Antibody Fv variants against a Beijerinckiaceae acylphosphatase

Target, acylphosphatase from Beijerinckiaceae: MTGAKWIVRVRIGGRVQGVGFRAWTEKEANARGIEGWVRNRSNGEVEALFAGPRDAVEALCAACWRGPAHAWVESVEIVEADAATLGGRSVGSGFRQIATI

Starting Fv, numbered sequentially along each chain: VH: EVQLQESGPSLVKPSQTLSLTCSVTGDSITKDYYSWIRKFPGNKLEYMGYIIGLGFTIYHPSLKSRISITRDTSKNQYYLQLNSVTTEDTATYYCASLPDGVWGAGTTVTVSS VL: DIVLTQSPATLSVTPGDSVSLSCRASQSVYSKLHWYQQKSHESPRLLIKYASSLQSGIPSRFSGSGSGTDFTLSINSVETEDFGMYFCQQFYSVLPTFGGGTKLEIK

The predicted pose of the binder on its target:
Amino acid sequence: MTGAKWIVRVRIGGRVQGVGFRAWTEKEANARGIEGWVRNRSNGEVEALFAGPRDAVEALCAACWRGPAHAWVESVEIVEADAATLGGRSVGSGFRQIATI
Amino acid sequence: EVQLQESGPSLVKPSQTLSLTCSVTGDSITKDYYSWIRKFPGNKLEYMGYIIGLGFTIYHPSLKSRISITRDTSKNQYYLQLNSVTTEDTATYYCASLPDGVWGAGTTVTVSS
Amino acid sequence: DIVLTQSPATLSVTPGDSVSLSCRASQSVYSKLHWYQQKSHESPRLLIKYASSLQSGIPSRFSGSGSGTDFTLSINSVETEDFGMYFCQQFYSVLPTFGGGTKLEIK
């Protein structure tokens, strides 16, 4: 039994880099009380980890299909994750952008 | 290539539940954003709701109390259930894949006694 | 709720004419707007993505323009197969909405 936050890993494909996606995600996540991180991937995707109440995480995942104004989203892949994937650094410290890999 | 096909009854009595199936071929329903949309007499389109990802659903606020969209990933099908129908629910019902802009052929459902 | 207003409601033309169909949004949807064609007894067909990007397989006589609140679908030299309904659809809001449609009919 757990009362823990629901955690997902999200990979977003399409024209999603260079359009303000990371900044948009950070703003939307903080507005919803969602913890985690967002980063660019060298393959052109945006990747994120969302941890928070299930309804809030679901809403943010749906919002990623829209993205920021100039994004063209073609895919959003969502996989459940656990607290170990937060790397400890993000737990209890809000939502932030992290380095490209 | 993604293809969608609706199936279900063409006639439903008032107060009953409308149940429709969308069969999807050419892609997995776990990867995309799958919708139910209906077209009323008079050509008005209404976006009823959608299902994404791990089964997350979003519904039109006016339908939220009586709509359910579900899926069976082993059959690559998703479903519409609309409870307590009235004659105002008479419409052509479409399933659609939002990313691809692909729609099923549509199925006309009449609600009458 | 984002309301899309399409005008005119009906447009009567002769094959060979060039036409423009208007879609106006009640608030900015940026470029998150699609155009669909629907002929009698058929499902909608996606014509234009993101206001101006022509969908694969759609004839080049179709084009889209606009952003924000004002959008236009243009058909250069209408062909007989083009008659039918045209809908705009915004996907900026959590729940997409459709315009009321424009009927393109033969004069």
């Amino acid at each position: 039994m757990t009362g823990a936050k629901w955690i997902v890993r999200v990979r977003i494909g399409g024209r999603v880099q260079g359009v303000g996606f990371r900044a948009w995600t950070e703003k939307e996540a903080n507005a919803r009380g969602i913890e985690g991180w967002v980063r660019n991937r060298s393959n052109g995707e945006v990747e994120a980890l969302f941890a928070g109440p299930r309804d809030a995480v679901e809403a943010l995942c749906a919002a990623c299909w829209r993205g920021p104004a100039h994004a063209w989203v073609e895919s959003v892949e969502i996989v459940e994750a656990d607290a170990a994937t937060l790397g400890g650094r993000s737990v209890g410290s809000g939502f932030r952008q992290i380095a490209t890999i | 290539e993604v293809q969608l096909q609706e199936s279900g009854p063409s006639l439903v009595k008032p107060s009953q539940t409308l149940s429709l199936t969308c069969s999807v071929t050419g892609d997995s329903i776990t990867k995309d954003y799958y919708s139910w949309i209906r077209k009323f007499p008079g050509n008005k389109l209404e976006y009823m709701g959608y299902i994404i990802g791990l089964g997350f659903t979003i519904y039109h606020p006016s339908l939220k109390s009586r709509i359910s969209i579900t899926r069976d990933t082993s059959k690559n099908q998703y479903y519409l259930q609309l409870n307590s129908v009235t004659t105002e629910d008479t419409a052509t019902y479409y399933c659609a894949s939002l990313p691809d802009g692909v729609w099923g052929a549509g199925t006309t459902v009449t609600v009458s006694s | 709720d984002i309301v899309l207003t399409q005008s005119p409601a009906t447009l009567s033309v002769t094959p060979g004419d060039s036409v423009s169909l208007s879609c106006r949004a009640s608030q900015s949807v940026y470029s998150k707007l699609h155009w669909y064609q629907q002929k009698s007894h058929e499902s909608p067909r996606l014509l234009i993505k993101y206001a101006s990007s022509l969908q694969s397989g759609i004839p080049s006589r179709f084009s889209g323009s606009g952003s924000g609140t004002d959008f236009t679908l243009s058909i250069n030299s209408v062909e007989t197969e083009d008659f039918g309904m045209y809908f705009c659809q915004q996907f900026y809001s959590v729940l997409p909405t459709f315009g009321g449609g424009t009927k393109l009919e033969i004069k």

Every structure and binding effect described here was predicted by computation, and none was measured.

1. The first variant combined I to E at VH position 52, L to Y at VH position 54 and S to N at VL position 93. I52 had packed against target C61, A62 and W65, L54 had rested on target I78 and E80, and S93 had only grazed target R66. The variant came out behind in the prediction, with no reliable bound structure. Burying a carboxylate in the nonpolar patch under VH 52 was a plausible cause, although the substitutions could not be judged separately.

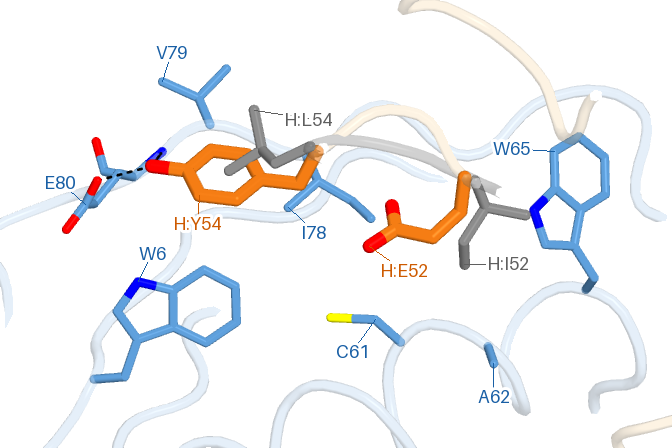
VH L54Y and I52E near target C61, A62, W65 and I78, with old side chains in gray, new ones in orange and target residues in blue. In every panel, a dashed line is a polar contact in that particular model; some don't hold up in repeat predictions, and the text doesn't count them.

2. Next came P to D at VH position 99, in CDR-H3, where the proline had leaned on target W65. This scored below the parent sequence, and its placement on the target was uncertain. Aspartate probably made a poor partner for the tryptophan ring, and nearby target E74 may have repelled its charge.

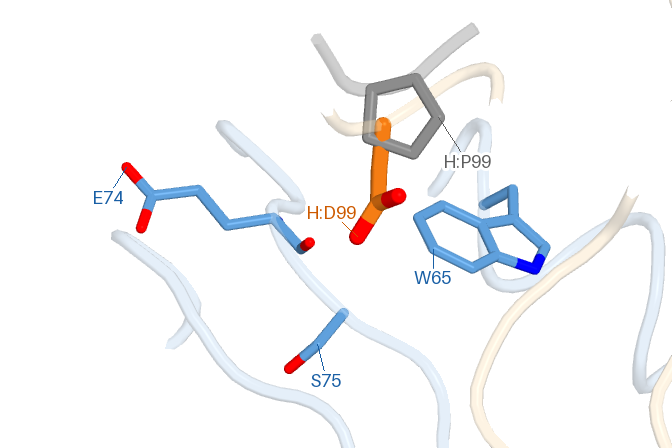
VH P99D with target W65, E74 and S75.

3. Two VH aromatics changed together: Y to W at position 33 and F to V at position 56. Y33 had contacted target W65, while F56 had covered target W6, E58, C61 and I78. The pair was predicted to weaken binding and gave no dependable complex. Valine may have been too short to span that surface, or tryptophan too bulky beside W65.

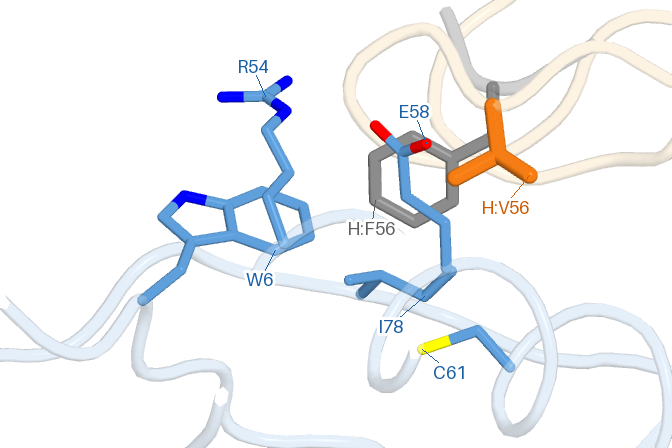
VH F56V with target W6, E58, C61 and I78.

4. The substitution here was F to S at VL position 91, a CDR-L3 residue that had made only marginal contact with target R66. It scored far above the parent sequence and was carried forward. Serine hardly reached R66 either, but contacts shifted elsewhere. VL S31 gained a hydrogen bond to target W72, VL Y30 met target H70, and VH L54 met target C61. Meanwhile VL K32 and Y92 lost hydrogen bonds to target A71 and R66, respectively, and VL S53 left W72. These exchanges did not clearly explain so large a gain; removing the ring may have let the loops settle more comfortably.

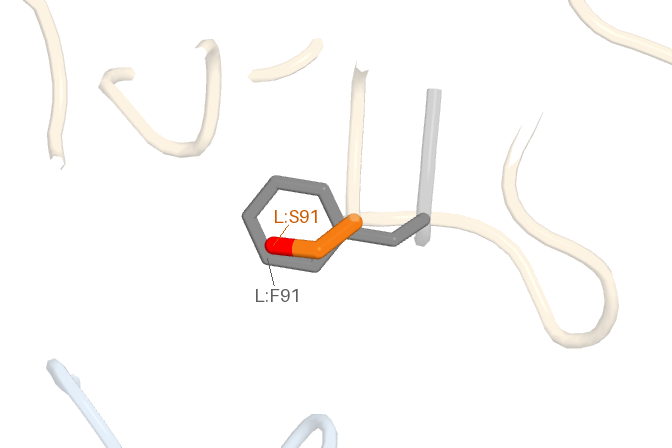
VL F91S, with no target residue close enough to be drawn.

5. This variant made two substitutions in CDR-L3, V to I at VL position 94 and P to D at VL position 96. V94 had packed on target R66, and P96 had had no consistent partner on the target. The combination was predicted to strengthen binding and became the parent sequence. D96 formed a salt bridge with R66, while I94 packed on target A62 and hydrogen-bonded to R66 through its backbone. VH Y33 and Y50 also gained hydrogen bonds to R66. Surrounding the arginine with a countercharge and polar groups likely helped, though neither substitution was tested alone.

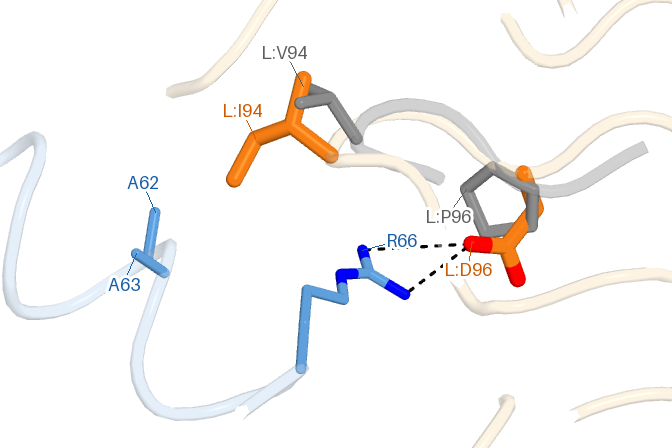
VL V94I and P96D with target A62, A63 and R66.

6. F to K at VH position 56 was paired with K to M at VL position 32. F56 had lain across target W6, E58, C61 and I78, and K32 had hydrogen-bonded to the backbone of target R66 and P68 and packed on A69. The variant came out far behind in the prediction and had no trustworthy binding mode. Both substitutions looked costly, since lysine put a charge on a largely nonpolar surface and methionine could not donate hydrogen bonds to backbone carbonyls.

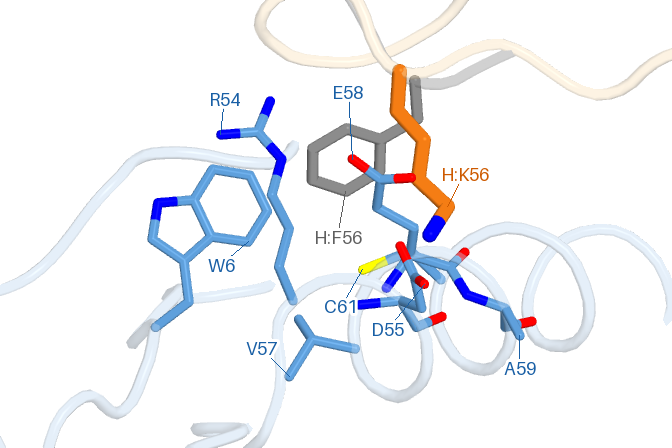
VH F56K, laid onto the earlier design's pose, with target W6, E58 and C61.

7. The lone substitution was Y to L at VH position 33, where tyrosine had packed on target W65 and hydrogen-bonded to target R66. The result was roughly level with the parent sequence, which was kept. Leucine preserved the W65 packing but gave up the hydrogen bond, and those from VH Y50 and VL S91 to R66 disappeared too. Covering W65 apparently mattered more than these polar contacts.

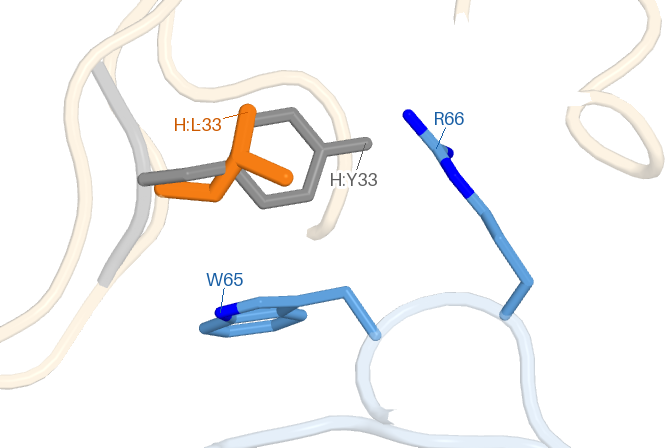
VH Y33L with target W65 and R66.

8. Two exchanges were made in CDR-H2, Y to F at VH position 50 and F to Y at VH position 56. Y50 had hydrogen-bonded to target R66, and F56 had contacted target W6, E58, C61 and I78. Predicted binding was essentially unchanged, and neither substitution was adopted. F50 just brushed target A62, while Y56 lay along the target helix at E58, A59 and A62. VH L54 picked up target E58 and C61 but lost E80. The Y50 hydroxyl seemed dispensable, and the patch seemed able to accommodate a similar ring in a different position.

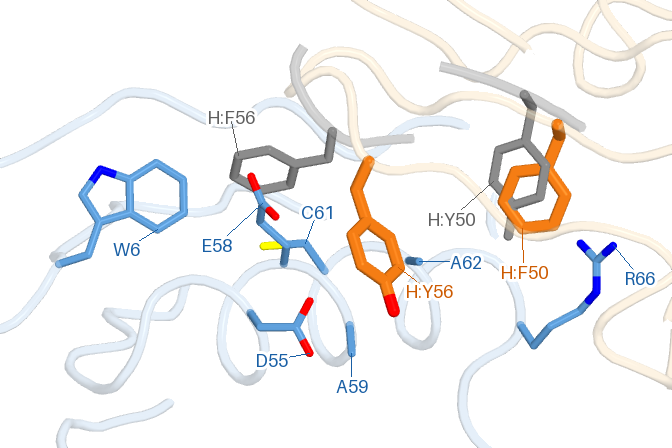
VH F56Y and Y50F with target E58, A59, A62 and R66.

9. This variant carried F to W at VH position 56 and Y to R at VL position 30. F56 had sat on the patch around target W6 and I78, and Y30 had packed on target A69. It scored far below the parent sequence, and no convincing complex emerged. The larger indole may have crowded the patch, or arginine may have been a poor replacement for the ring on A69.

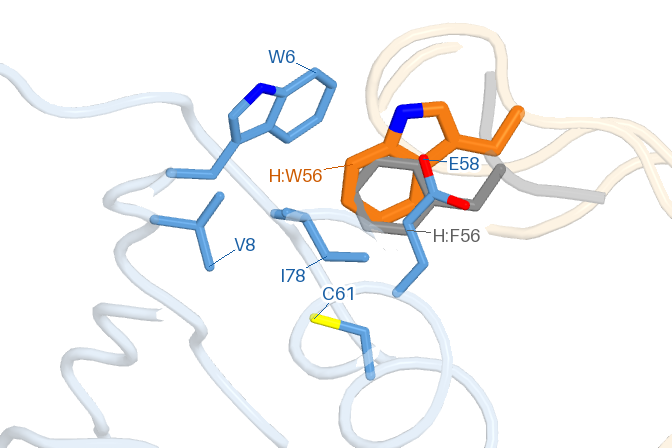
VH F56W with target W6, E58, C61 and I78.

10. Y to V at VH position 33 again replaced the tyrosine that had contacted target W65 and R66. It was predicted to weaken binding. Valine still touched W65, but the R66 hydrogen bonds from VH 33 and Y50 were gone, and VH I52 lost target I78. Leucine had shed the same hydrogen bonds without penalty, so the likelier problem was that short, beta-branched valine filled the space less well.

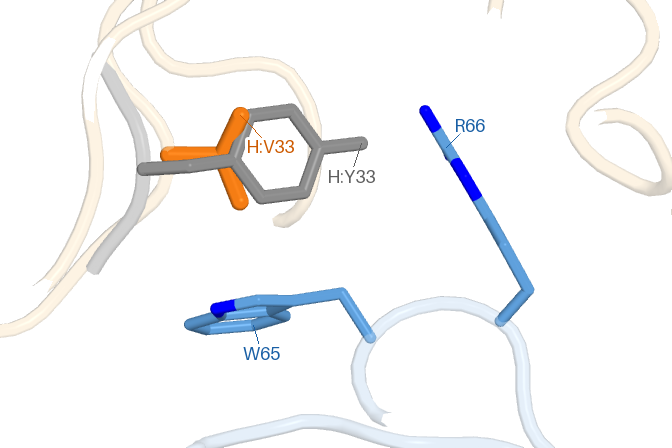
VH Y33V with target W65 and R66.

11. D to N at VH position 32 removed the charge from a CDR-H1 residue that had packed on target W65. The prediction was about even, so the parent sequence stayed. Asparagine kept the W65 contact, and only a backbone hydrogen bond from VL S91 to target R66 was lost. The negative charge here appeared to contribute little.

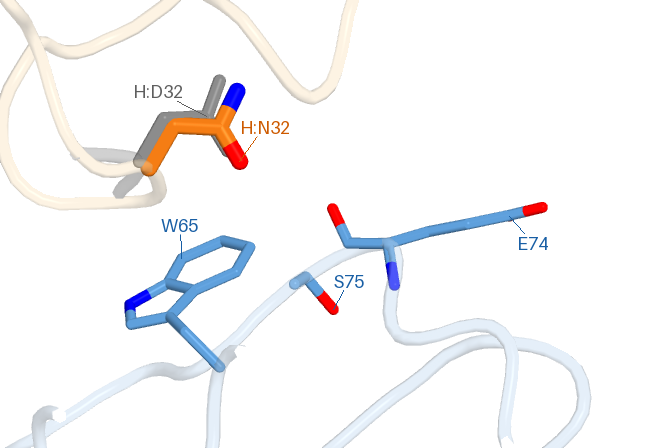
VH D32N with target W65, E74 and S75.

12. Three VH substitutions came together: D to S at position 32, Y to W at position 33 and L to S at position 54. D32 and Y33 had touched target W65, Y33 had also bonded to R66, and L54 had packed on target W6, I78, V79 and E80. The variant fell far behind in the prediction, without a credible docked structure. Serine at 54 probably left the target's hydrophobic strand residues uncovered, though W33 could also have contributed.

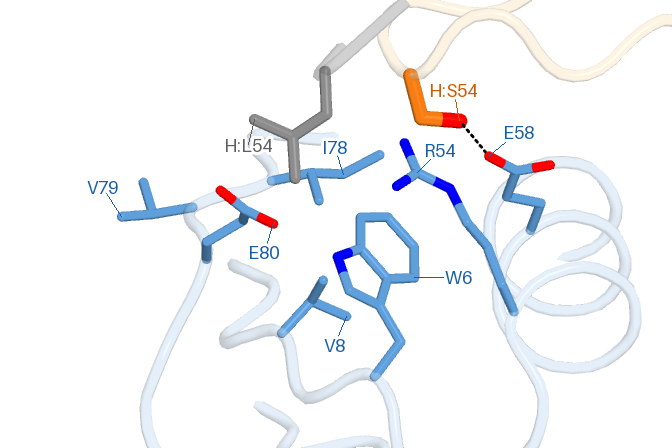
VH L54S with target W6, I78, V79 and E80.

13. This variant joined I to F at VH position 52, P to N at VH position 99 and Y to A at VL position 92. I52 had contacted target C61, A62 and I78, P99 had rested on target W65, and Y92 had scarcely reached target R66. It came out ahead in the prediction, and all three were carried forward. F52 kept the isoleucine's partners and added W65. N99 stayed on W65 and hydrogen-bonded to the backbone of target E74, while A92 remained peripheral. VL K32 gained a hydrogen bond to the backbone of target G67, although VH Y50 and VL S91 lost theirs to R66. The gain may have come from fuller packing at 52 and from a neutral amide at 99, which could donate a hydrogen bond where aspartate could not. No variant isolated these effects.

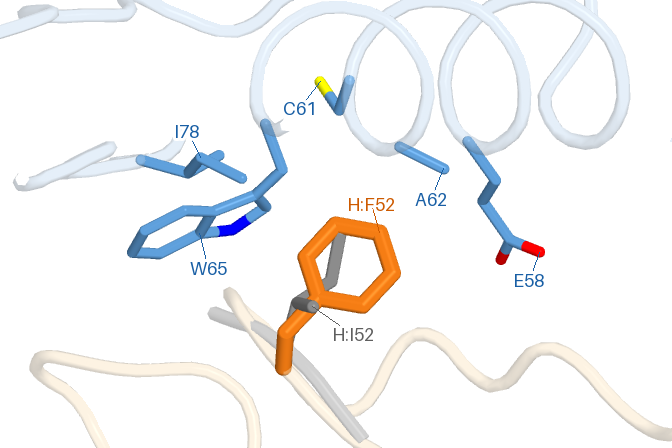
VH I52F with target C61, A62, W65 and I78.

14. The substitutions were D to Y at VH position 32, K to R at VL position 32 and S to L at VL position 91. VH D32 had grazed target W65, VL K32 had bonded to the backbone of target R66, G67 and P68, and VL S91 had hardly touched R66. The variant scored below the parent sequence. Y32 packed on W65, R32 traded its G67 hydrogen bond for one to target A71 and packed on R66 and A69, and the L91 backbone bonded to R66. However, VL I94 lost its bond to R66, and VH N99 switched from target E74 to V73. The contacts offered no clear explanation, but renewed bulk at VL 91 would fit the earlier benefit of shrinking that residue.

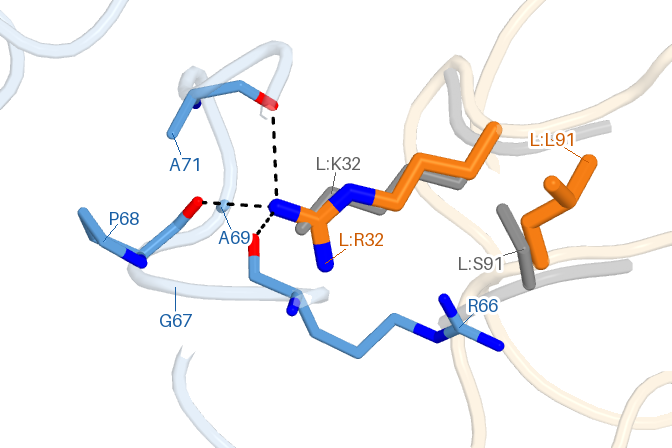
VL K32R and S91L with target R66, G67, P68, A69 and A71.

15. This variant had D to T at position 32, Y to W at position 33 and F to V at position 56, all in VH. D32 had lightly touched target W65, Y33 had engaged W65 and R66, and F56 had spanned target W6, E58, C61 and I78. The set was predicted to weaken binding and was not kept. T32 stayed marginal, W33 packed on W65 and R66 without a hydrogen bond, and VH Y50 regained its bond to R66. V56 reached only E58, which suggested that lost hydrophobic coverage was a cost, although W33 was never tested alone.

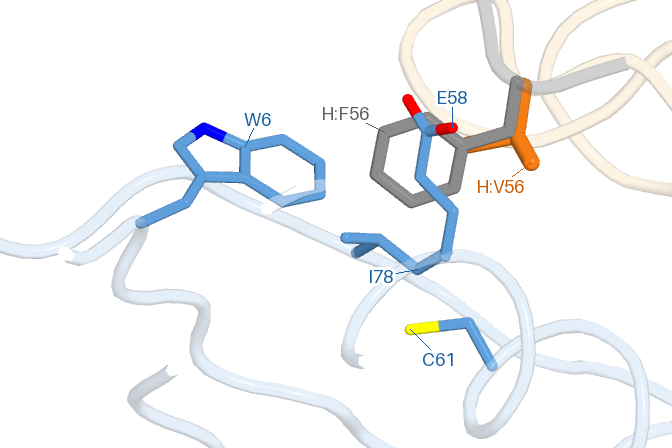
VH F56V with target W6, E58, C61 and I78.

The best design was variant 13, which scored far above the starting Fv and had a confidently predicted interface. It carried VH I52F and P99N, plus VL F91S, Y92A, V94I and P96D.

Final sequence: VH: EVQLQESGPSLVKPSQTLSLTCSVTGDSITKDYYSWIRKFPGNKLEYMGYIFGLGFTIYHPSLKSRISITRDTSKNQYYLQLNSVTTEDTATYYCASLNDGVWGAGTTVTVSS VL: DIVLTQSPATLSVTPGDSVSLSCRASQSVYSKLHWYQQKSHESPRLLIKYASSLQSGIPSRFSGSGSGTDFTLSINSVETEDFGMYFCQQSASILDTFGGGTKLEIK

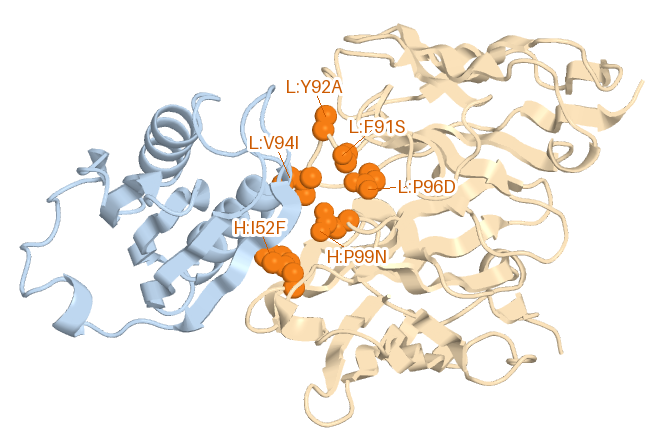
The whole final complex, with the target in pale blue, the binder in pale orange and the side chains that differ from the start as orange spheres.

Overall, the predictions favored hydrophobic coverage of target W6, C61, A62, W65 and I78. This came from F at VH 52, L at VH 54, F or possibly Y at VH 56, and Y or L at VH 33, with a neutral N at VH 99 beside W65 and E74. Target R66 was best served by an acidic partner at VL 96 and backbone hydrogen bonds from VL 93 and 94. The adjoining target loop was met by K at VL 32, which bonded to its backbone, and by tyrosines at VL 30 and 50 on A69 and W72. A small residue at VL 91 gave the clearest gain from a single substitution.

The predictions argued directly against D at VH 99 and V at VH 33. With less certainty, because these appeared only in combinations, they also disfavored charges at VH 52 or 56, shorter side chains at VH 54 or 56, tryptophan at VH 33 or 56, and replacing VL Y30 or K32.